Engineer: The target is a MerR family transcriptional regulator from Priestia: MENVLTIKEVANITGVSVHTLRYYEKIGLLSHIKRDENGYRQYCEGDLSWIAFLLRLRKTGMPMIQMKQFSDLRSQGNSTASSRRKLLEEHHSNVQEEIKELEGNLQEIQKKIAYYKELEKQ

The starting minibinder is: SEQDRIVEAVLDELAEILKGLVERGEGEAEAERVYRRVEELIAEATDPEYRRDLLVLREWAEEHVRAFRAIRARRAAQ

Predicted starting complex, target first:
């Protein structure tokens, strides 16, 4: 038996709605999704890996326009590999900036915790 | 269901807006109209699953509006 999943099963595994998966296909983020004889989508392991990657980009804050740009470049083949790398490097830098800001905020919280610990001694 | 049809219709509009944005840098008015329509739908929605879908659509519409505003700001600075 082939290891394929329905759209509902993929939605359950990934935590996104069936509507999200259909939208991704409509705008070209998901391509070449196979259909069974009744017309239902069949997701293979490679599709799941790709969806997981896309969701990782979304979870770290990549806007839909940038995801579309990345997918359009990917569809053009290996000649765009450098452009795709640069897009991911820009995203990586943005995420690092967000991590740095969160770390600073965490340090301020730690200072406040220390303050209240001293106050408790009174 | 009627709610599923509404969500799919909004998704169709968002897909066209995204296409216009990527290809021509156009569609700001359309993105703003979709955002307002989705806000109206959220205000009326009582079904939790439907409401969750609408919140995602609002987020996507808002992203498009922000993208258009950034393009306009860059053009004005040139």
């Amino acid at each position: 038996m082939e290891n394929v999943l329905t759209i509902k099963e993929v939605a359950n595994i990934t935590g996104v709605s069936v509507h999200t998966l259909r939208y991704y296909e409509k705008i070209g983020l998901l391509s070449h999704i196979k259909r069974d004889e009744n017309g239902y989508r069949q997701y293979c392991e490679g599709d799941l890996s790709w969806i997981a990657f896309l969701l990782r980009l979304r979870k770290t804050g990549m806007p839909m326009i940038q995801m579309k740009q990345f997918s359009d470049l990917r569809s053009q083949g290996n000649s765009t590999a450098s452009s795709r790398r640069k897009l991911l490097e820009e995203h990586h830098s943005n995420v690092q900036e967000e991590i740095k800001e969160l770390e600073g905020n965490l340090q301020e919280i730690q200072k406040k915790i220390a303050y209240y610990k001293e106050l408790e001694k009174q | 269901s009627e709610q599923d049809r509404i969500v799919e219709a909004v998704l169709d509009e968002l897909a066209e807006i995204l296409k216009g944005l990527v290809e021509r840098g156009e569609g700001e008015a359309e993105a703003e109209r979709v955002y307002r329509r989705v806000e109206e739908l959220i205000a009326e929605a009582t079904d939790p699953e439907y409401r969750r879908d609408l919140l995602v659509l609002r987020e996507w519409a808002e992203e498009h509006v922000r993208a258009f505003r950034a393009i306009r700001a860059r053009r004005a600075a040139q």

Every structure and binding outcome here comes from computation rather than experiment.

Does the p.His64Tyr mutant of the binder hold the target more tightly or more loosely than the starting design?

Analyst: Far more tightly, by prediction, so it becomes the incumbent, the best design so far. The histidine, on the binder's third helix, only grazes target Tyr23 and Met64. Tyrosine hydrogen-bonds to the former and rests against the latter, probably thanks to its longer reach. Binder Val22 also gains contact with target Lys68.

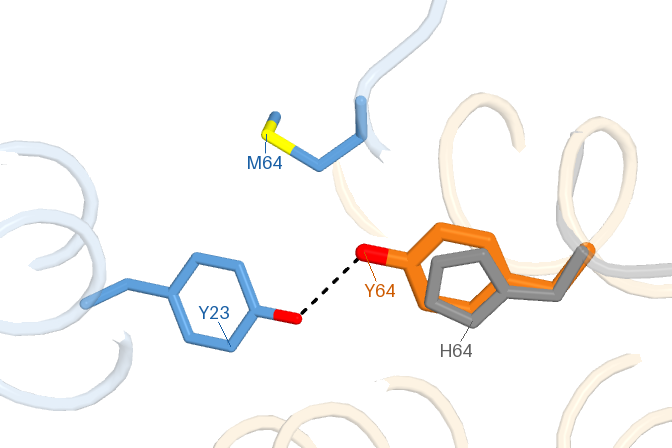
The p.His64Tyr edit, with the old side chain gray, the new one orange, and target Tyr23 and Met64 blue. In every panel, a dashed line is a polar contact in that particular model; some don't hold up in repeat predictions, and the text doesn't count them.

Engineer: Does p.Tyr64Val improve or worsen binding?

Analyst: It greatly worsens predicted binding, so tyrosine stays. Valine, short and without a hydroxyl, keeps neither contact, which suggests that hydrophobicity alone is not enough here. Binder Asp4 also lets go of target His19, and binder Leu18 of target Lys68.

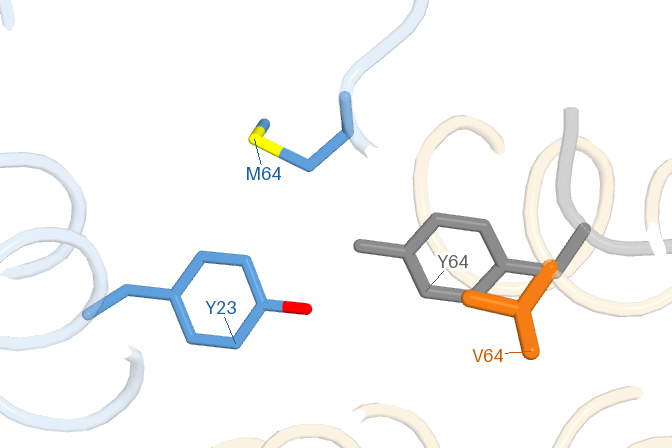
The p.Tyr64Val edit beside target Tyr23 and Met64.

Engineer: How does p.Val7Pro stack up against the incumbent?

Analyst: Roughly level in the predictions, and it is not kept. Valine, on the binder's first helix, leans on target His19, while proline has no stable contact. Binder Asp4 and Glu8 lose their hydrogen bonds to that histidine. New contacts may compensate: binder Ile6 meets it instead, and binder Glu8 and Leu11 reach target Lys26.

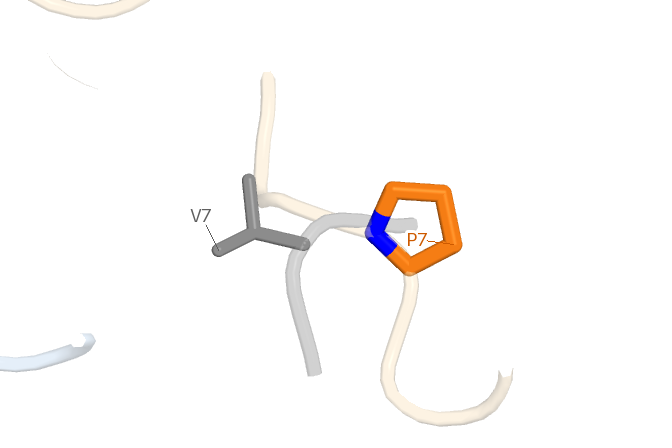
The p.Val7Pro edit, with the old binder laid onto the new pose.

Engineer: Would p.Glu8Asn make a stronger or weaker binder?

Analyst: Weaker, as modelled. This first-helix glutamate lies against target His19, hydrogen-bonds to it and forms a salt bridge with target Arg22. Asparagine hardly reaches either, probably because it is shorter and uncharged. A salt bridge from binder Glu59 to target Arg58 also goes.

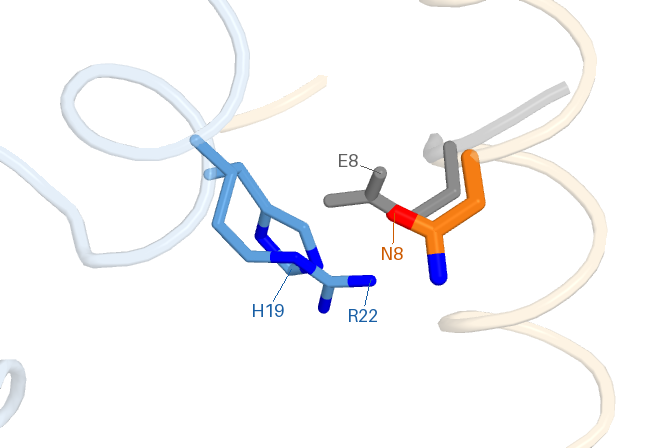
The p.Glu8Asn edit with target His19 and Arg22.

Engineer: Does the p.Glu63Phe mutant bind more tightly or more loosely?

Analyst: Far more loosely, by prediction. From the third helix, binder Glu63 pairs with target Arg58 and hydrogen-bonds to the backbone of target Met64. Phenylalanine can do neither, which is the likely cause, though the mutant cannot be placed reliably enough to describe its contacts.

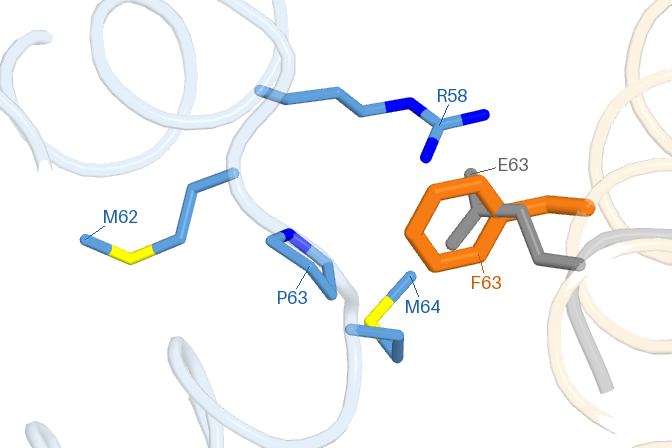
The p.Glu63Phe edit with target Arg58, Met62, Pro63 and Met64.

Engineer: Does p.Leu18Asp help or hurt binding?

Analyst: It hurts predicted binding badly. The first-helix leucine nestles among target Ile27, Ile65 and Lys68. Aspartate gains a salt bridge to that lysine but loses Ile65, and placing a charge in a largely hydrophobic patch probably costs more than the bridge returns. Binder Tyr64 also comes off target Met64, and binder Val22 off target Lys68.

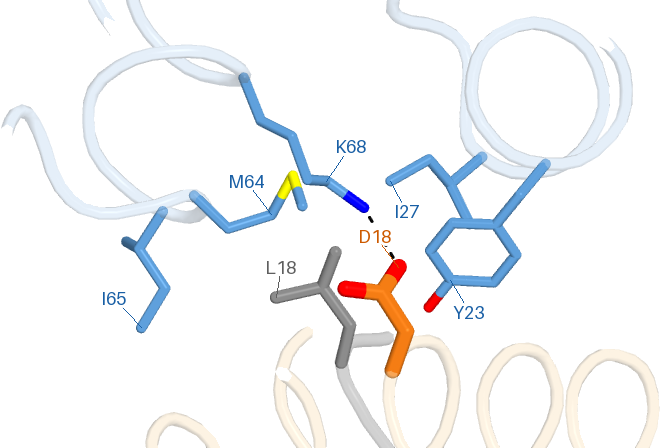
The p.Leu18Asp edit among target Tyr23, Ile27, Met64, Ile65 and Lys68.

Engineer: Where does p.Asp12Tyr stand against the incumbent?

Analyst: Far behind it in computed binding. Binder Asp12, on the first helix, forms a salt bridge with target Lys26. Tyrosine still touches the lysine, so the charge pairing appears to be what matters.

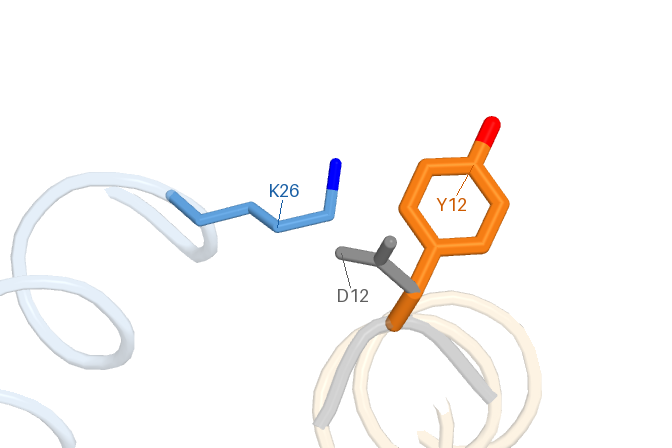
The p.Asp12Tyr edit beside target Lys26.

Engineer: With p.Asp4Lys, would you call the binder stronger or weaker?

Analyst: Weaker, by prediction. Near the start of the first helix, binder Asp4 touches and hydrogen-bonds to target His19, whereas lysine finds no lasting partner. Binder Glu8 also loses that histidine, and binder Glu59 its bridge to target Arg58. The wider loss may matter, since p.Val7Pro sheds the aspartate's contacts and stays level.

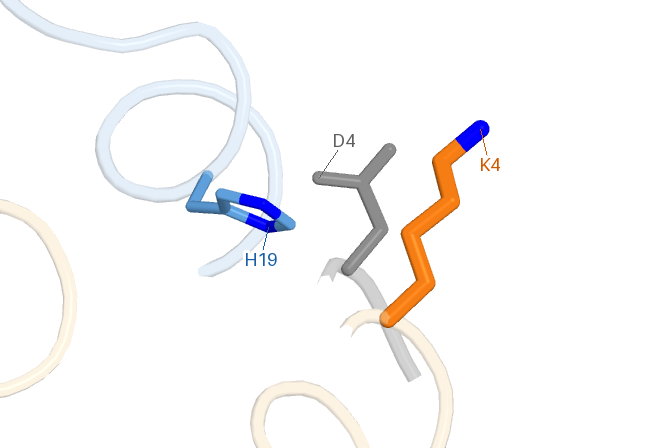
The p.Asp4Lys edit beside target His19.

Engineer: Is binding tighter or looser with p.Leu11Glu?

Analyst: Looser, as modelled. The first-helix leucine sits against target His19 and Tyr23. Glutamate keeps the tyrosine contact, hydrogen-bonds to the histidine and pairs with target Lys26, but binder Asp4 and Glu8 lose their own hydrogen bonds to the histidine. A nonpolar side chain may simply suit these two rings better.

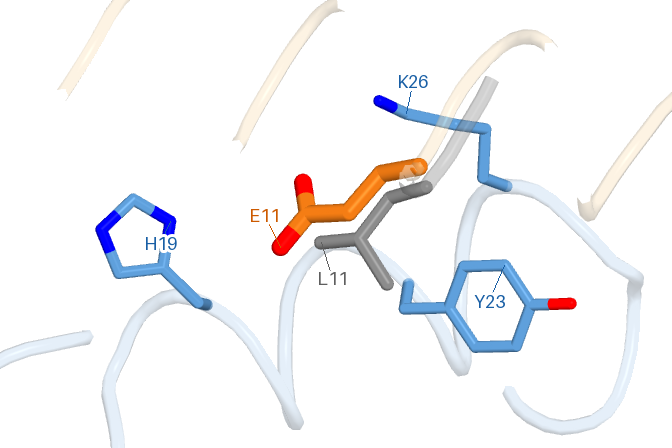
The p.Leu11Glu edit with target His19, Tyr23 and Lys26.

Engineer: Does p.Val7Ser improve or worsen binding?

Analyst: It worsens predicted binding. Serine loses valine's contact with target His19 and the pose shifts, bringing binder Asp12, Ala15 and Glu16 to target Arg22, Tyr23 and Lys26, respectively. The losses around the histidine match those with proline, so they cannot alone explain the drop; the shifted pose may be less favorable.

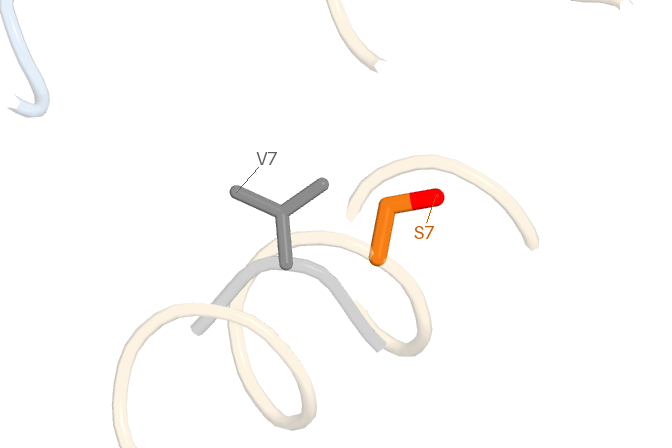
The p.Val7Ser edit, with the old binder laid onto the new pose.

Engineer: How does the p.Leu11Tyr mutant compare with the incumbent?

Analyst: It is predicted to fall behind. Tyrosine touches target His19 and Tyr23 just as leucine does, so local contacts do not explain it. Elsewhere, binder Leu18 loses target Ile65 and binder Glu59 loses target Arg58, while binder Glu63 gains target Pro63. The larger ring may disturb the overall fit.

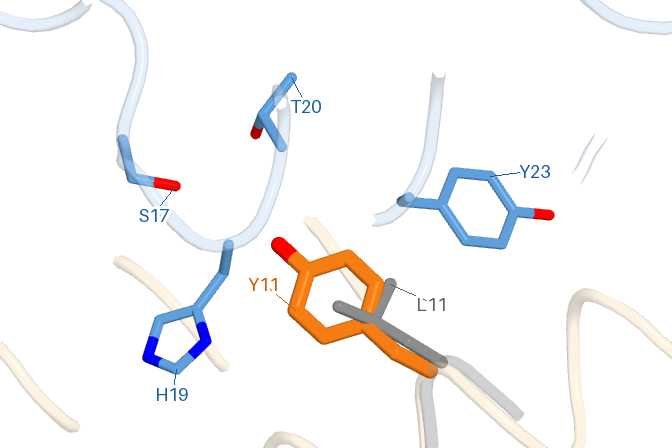
The p.Leu11Tyr edit with target Ser17, His19, Thr20 and Tyr23.

Engineer: Would p.Ala15Gln give a stronger or weaker binder?

Analyst: Weaker, in the predictions. The first-helix alanine lies against target Lys26. Glutamine keeps that contact, hydrogen-bonds to the lysine's backbone and reaches target Ile27. However, binder Leu18 loses target Ile65 and binder Val22 loses target Lys68, suggesting that a small residue here lets the helix settle closer.

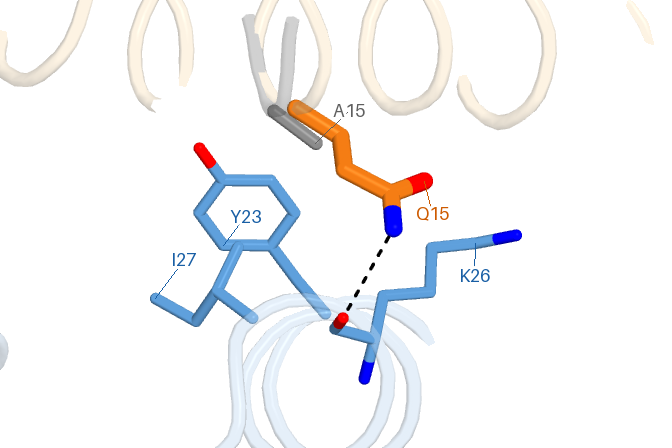
The p.Ala15Gln edit with target Tyr23, Lys26 and Ile27.

Engineer: Does p.Leu21Arg tighten or loosen binding?

Analyst: It is expected to loosen it. Late in the first helix, binder Leu21 touches target Ile65. Arginine makes no stable contact, plausibly because its charged tip is a poor match for isoleucine. Binder Val22 and Glu59 also lose target Lys68 and Arg58, respectively.

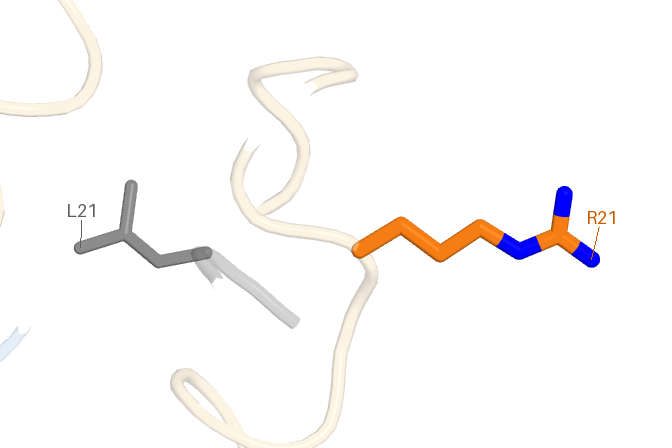
The p.Leu21Arg edit, with the old binder laid onto the new pose.

Engineer: Does p.Leu18Phe improve or worsen binding?

Analyst: It improves predicted binding and joins p.His64Tyr in a new incumbent. Phenylalanine keeps leucine's contacts with target Ile27, Ile65 and Lys68 and adds target Met64, so the ring probably fills this hydrophobic patch more fully. Binder Ala15 also gains target Tyr23. The improvement comes even though binder Val22 loses target Lys68 and binder Glu59 loses target Arg58, so neither contact seems essential.

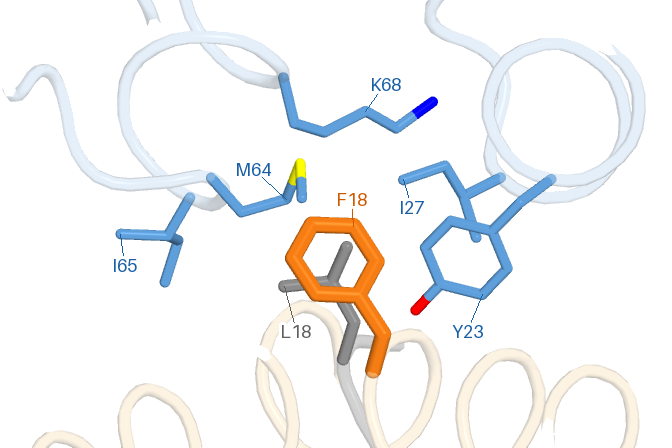
The p.Leu18Phe edit among target Tyr23, Ile27, Met64, Ile65 and Lys68.

Engineer: How does p.Tyr35Leu stack up against that incumbent?

Analyst: Roughly level, as computed, and the incumbent stays. This position is on the binder's second helix, where neither side chain steadily touches the target, which probably explains the indifference.

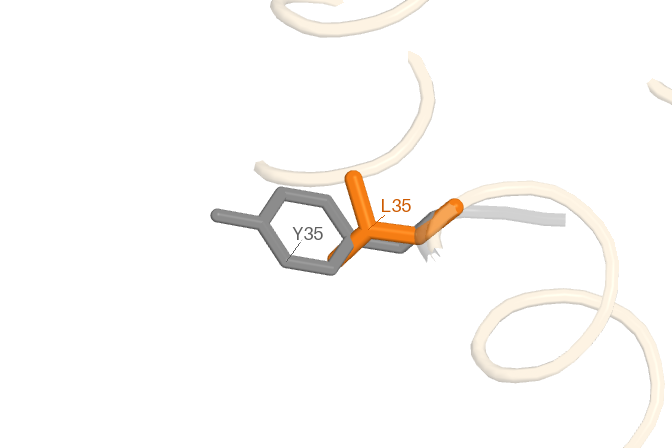
The p.Tyr35Leu edit, with no target residue near enough to draw.

Engineer: Would you call the p.Val22Ile mutant stronger or weaker?

Analyst: Neither; predicted binding is comparable, so valine remains. The first-helix valine touches target Ile65, and isoleucine touches target Lys68 instead. That looks like an even trade between similar side chains.

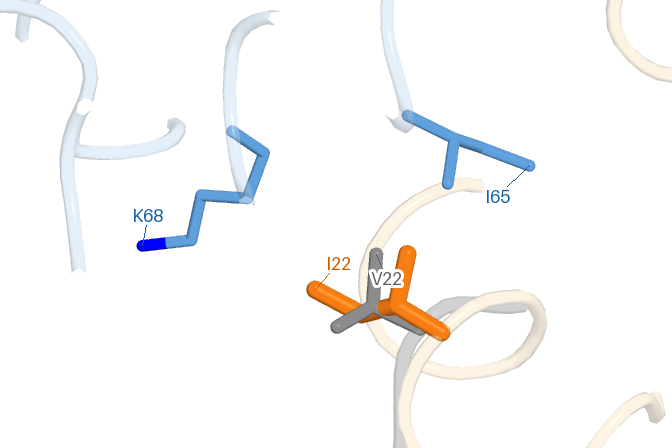
The p.Val22Ile edit with target Ile65 and Lys68.

Engineer: Does the p.Glu63Tyr mutant bind more tightly or more loosely?

Analyst: Far more loosely, by prediction. In the incumbent, glutamate engages target Arg58, Pro63 and the backbone of Met64. The mutant has no trustworthy pose. With both aromatic replacements faring so poorly, the carboxylate is probably what this site needs, and a hydroxyl seems no substitute.

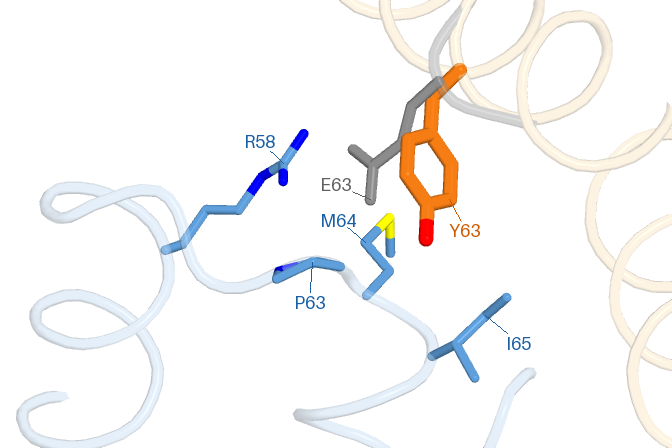
The p.Glu63Tyr edit with target Arg58, Pro63, Met64 and Ile65.

Engineer: Does p.Asp53Glu help or hurt binding?

Analyst: Neither; it looks neutral in the predictions and is not kept. The third-helix aspartate only brushes target Ser17 and His19. The longer glutamate hydrogen-bonds to the serine and rests on the histidine, and the contacts do not explain why that brings no gain.

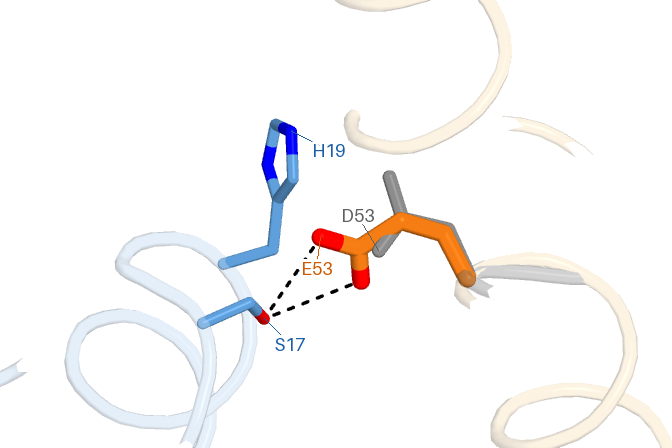
The p.Asp53Glu edit with target Ser17 and His19.

Engineer: Which design ranks best overall?

Analyst: The one carrying p.His64Tyr and p.Leu18Phe, predicted to bind far better than the start, with a confidently modelled interface: SEQDRIVEAVLDELAEIFKGLVERGEGEAEAERVYRRVEELIAEATDPEYRRDLLVLREWAEEYVRAFRAIRARRAAQ

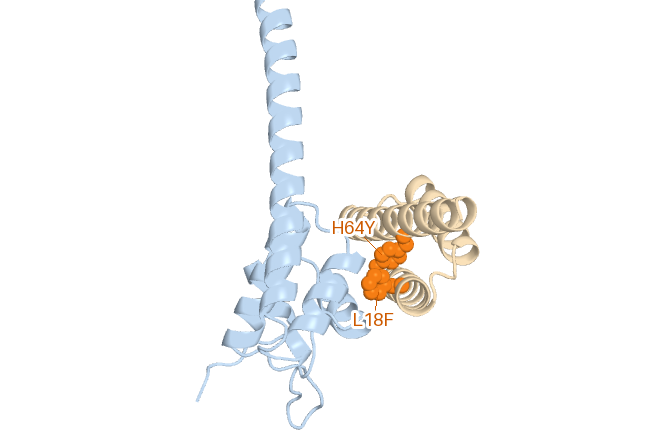
The whole final complex, with the target pale blue, the binder pale orange, and the side chains from p.Leu18Phe and p.His64Tyr as orange spheres.

Engineer: What does this target want from a binder?

Analyst: The predictions favor a hydrophobic center on the binder's first and third helices. Binder Phe18 covers target Ile27, Met64, Ile65 and Lys68, with nonpolar binder Leu21 alongside. Binder Tyr64 supplies a hydrogen bond to target Tyr23 and a ring against target Met64. Binder Leu14 and Trp60 also touch that target tyrosine, though no mutant tests them.

Around this center, they favor acidic side chains: binder Glu63 for target Arg58 and the Met64 backbone, binder Asp12 for target Lys26, binder Glu8 for target Arg22 and His19, and binder Asp4 for the same histidine. Leucine suits binder position 11, and a small alanine suits position 15.

They disfavor, above all, aromatics at binder positions 12 and 63, aspartate at 18 and valine at 64, and less severely arginine at 21 or lysine at 4. Binder positions 22, 35 and 53 each tolerate the one replacement tried, while position 7 accepts proline but not serine. An added hydrogen bond or salt bridge does not by itself bring better predicted binding, particularly when existing contacts are lost in exchange.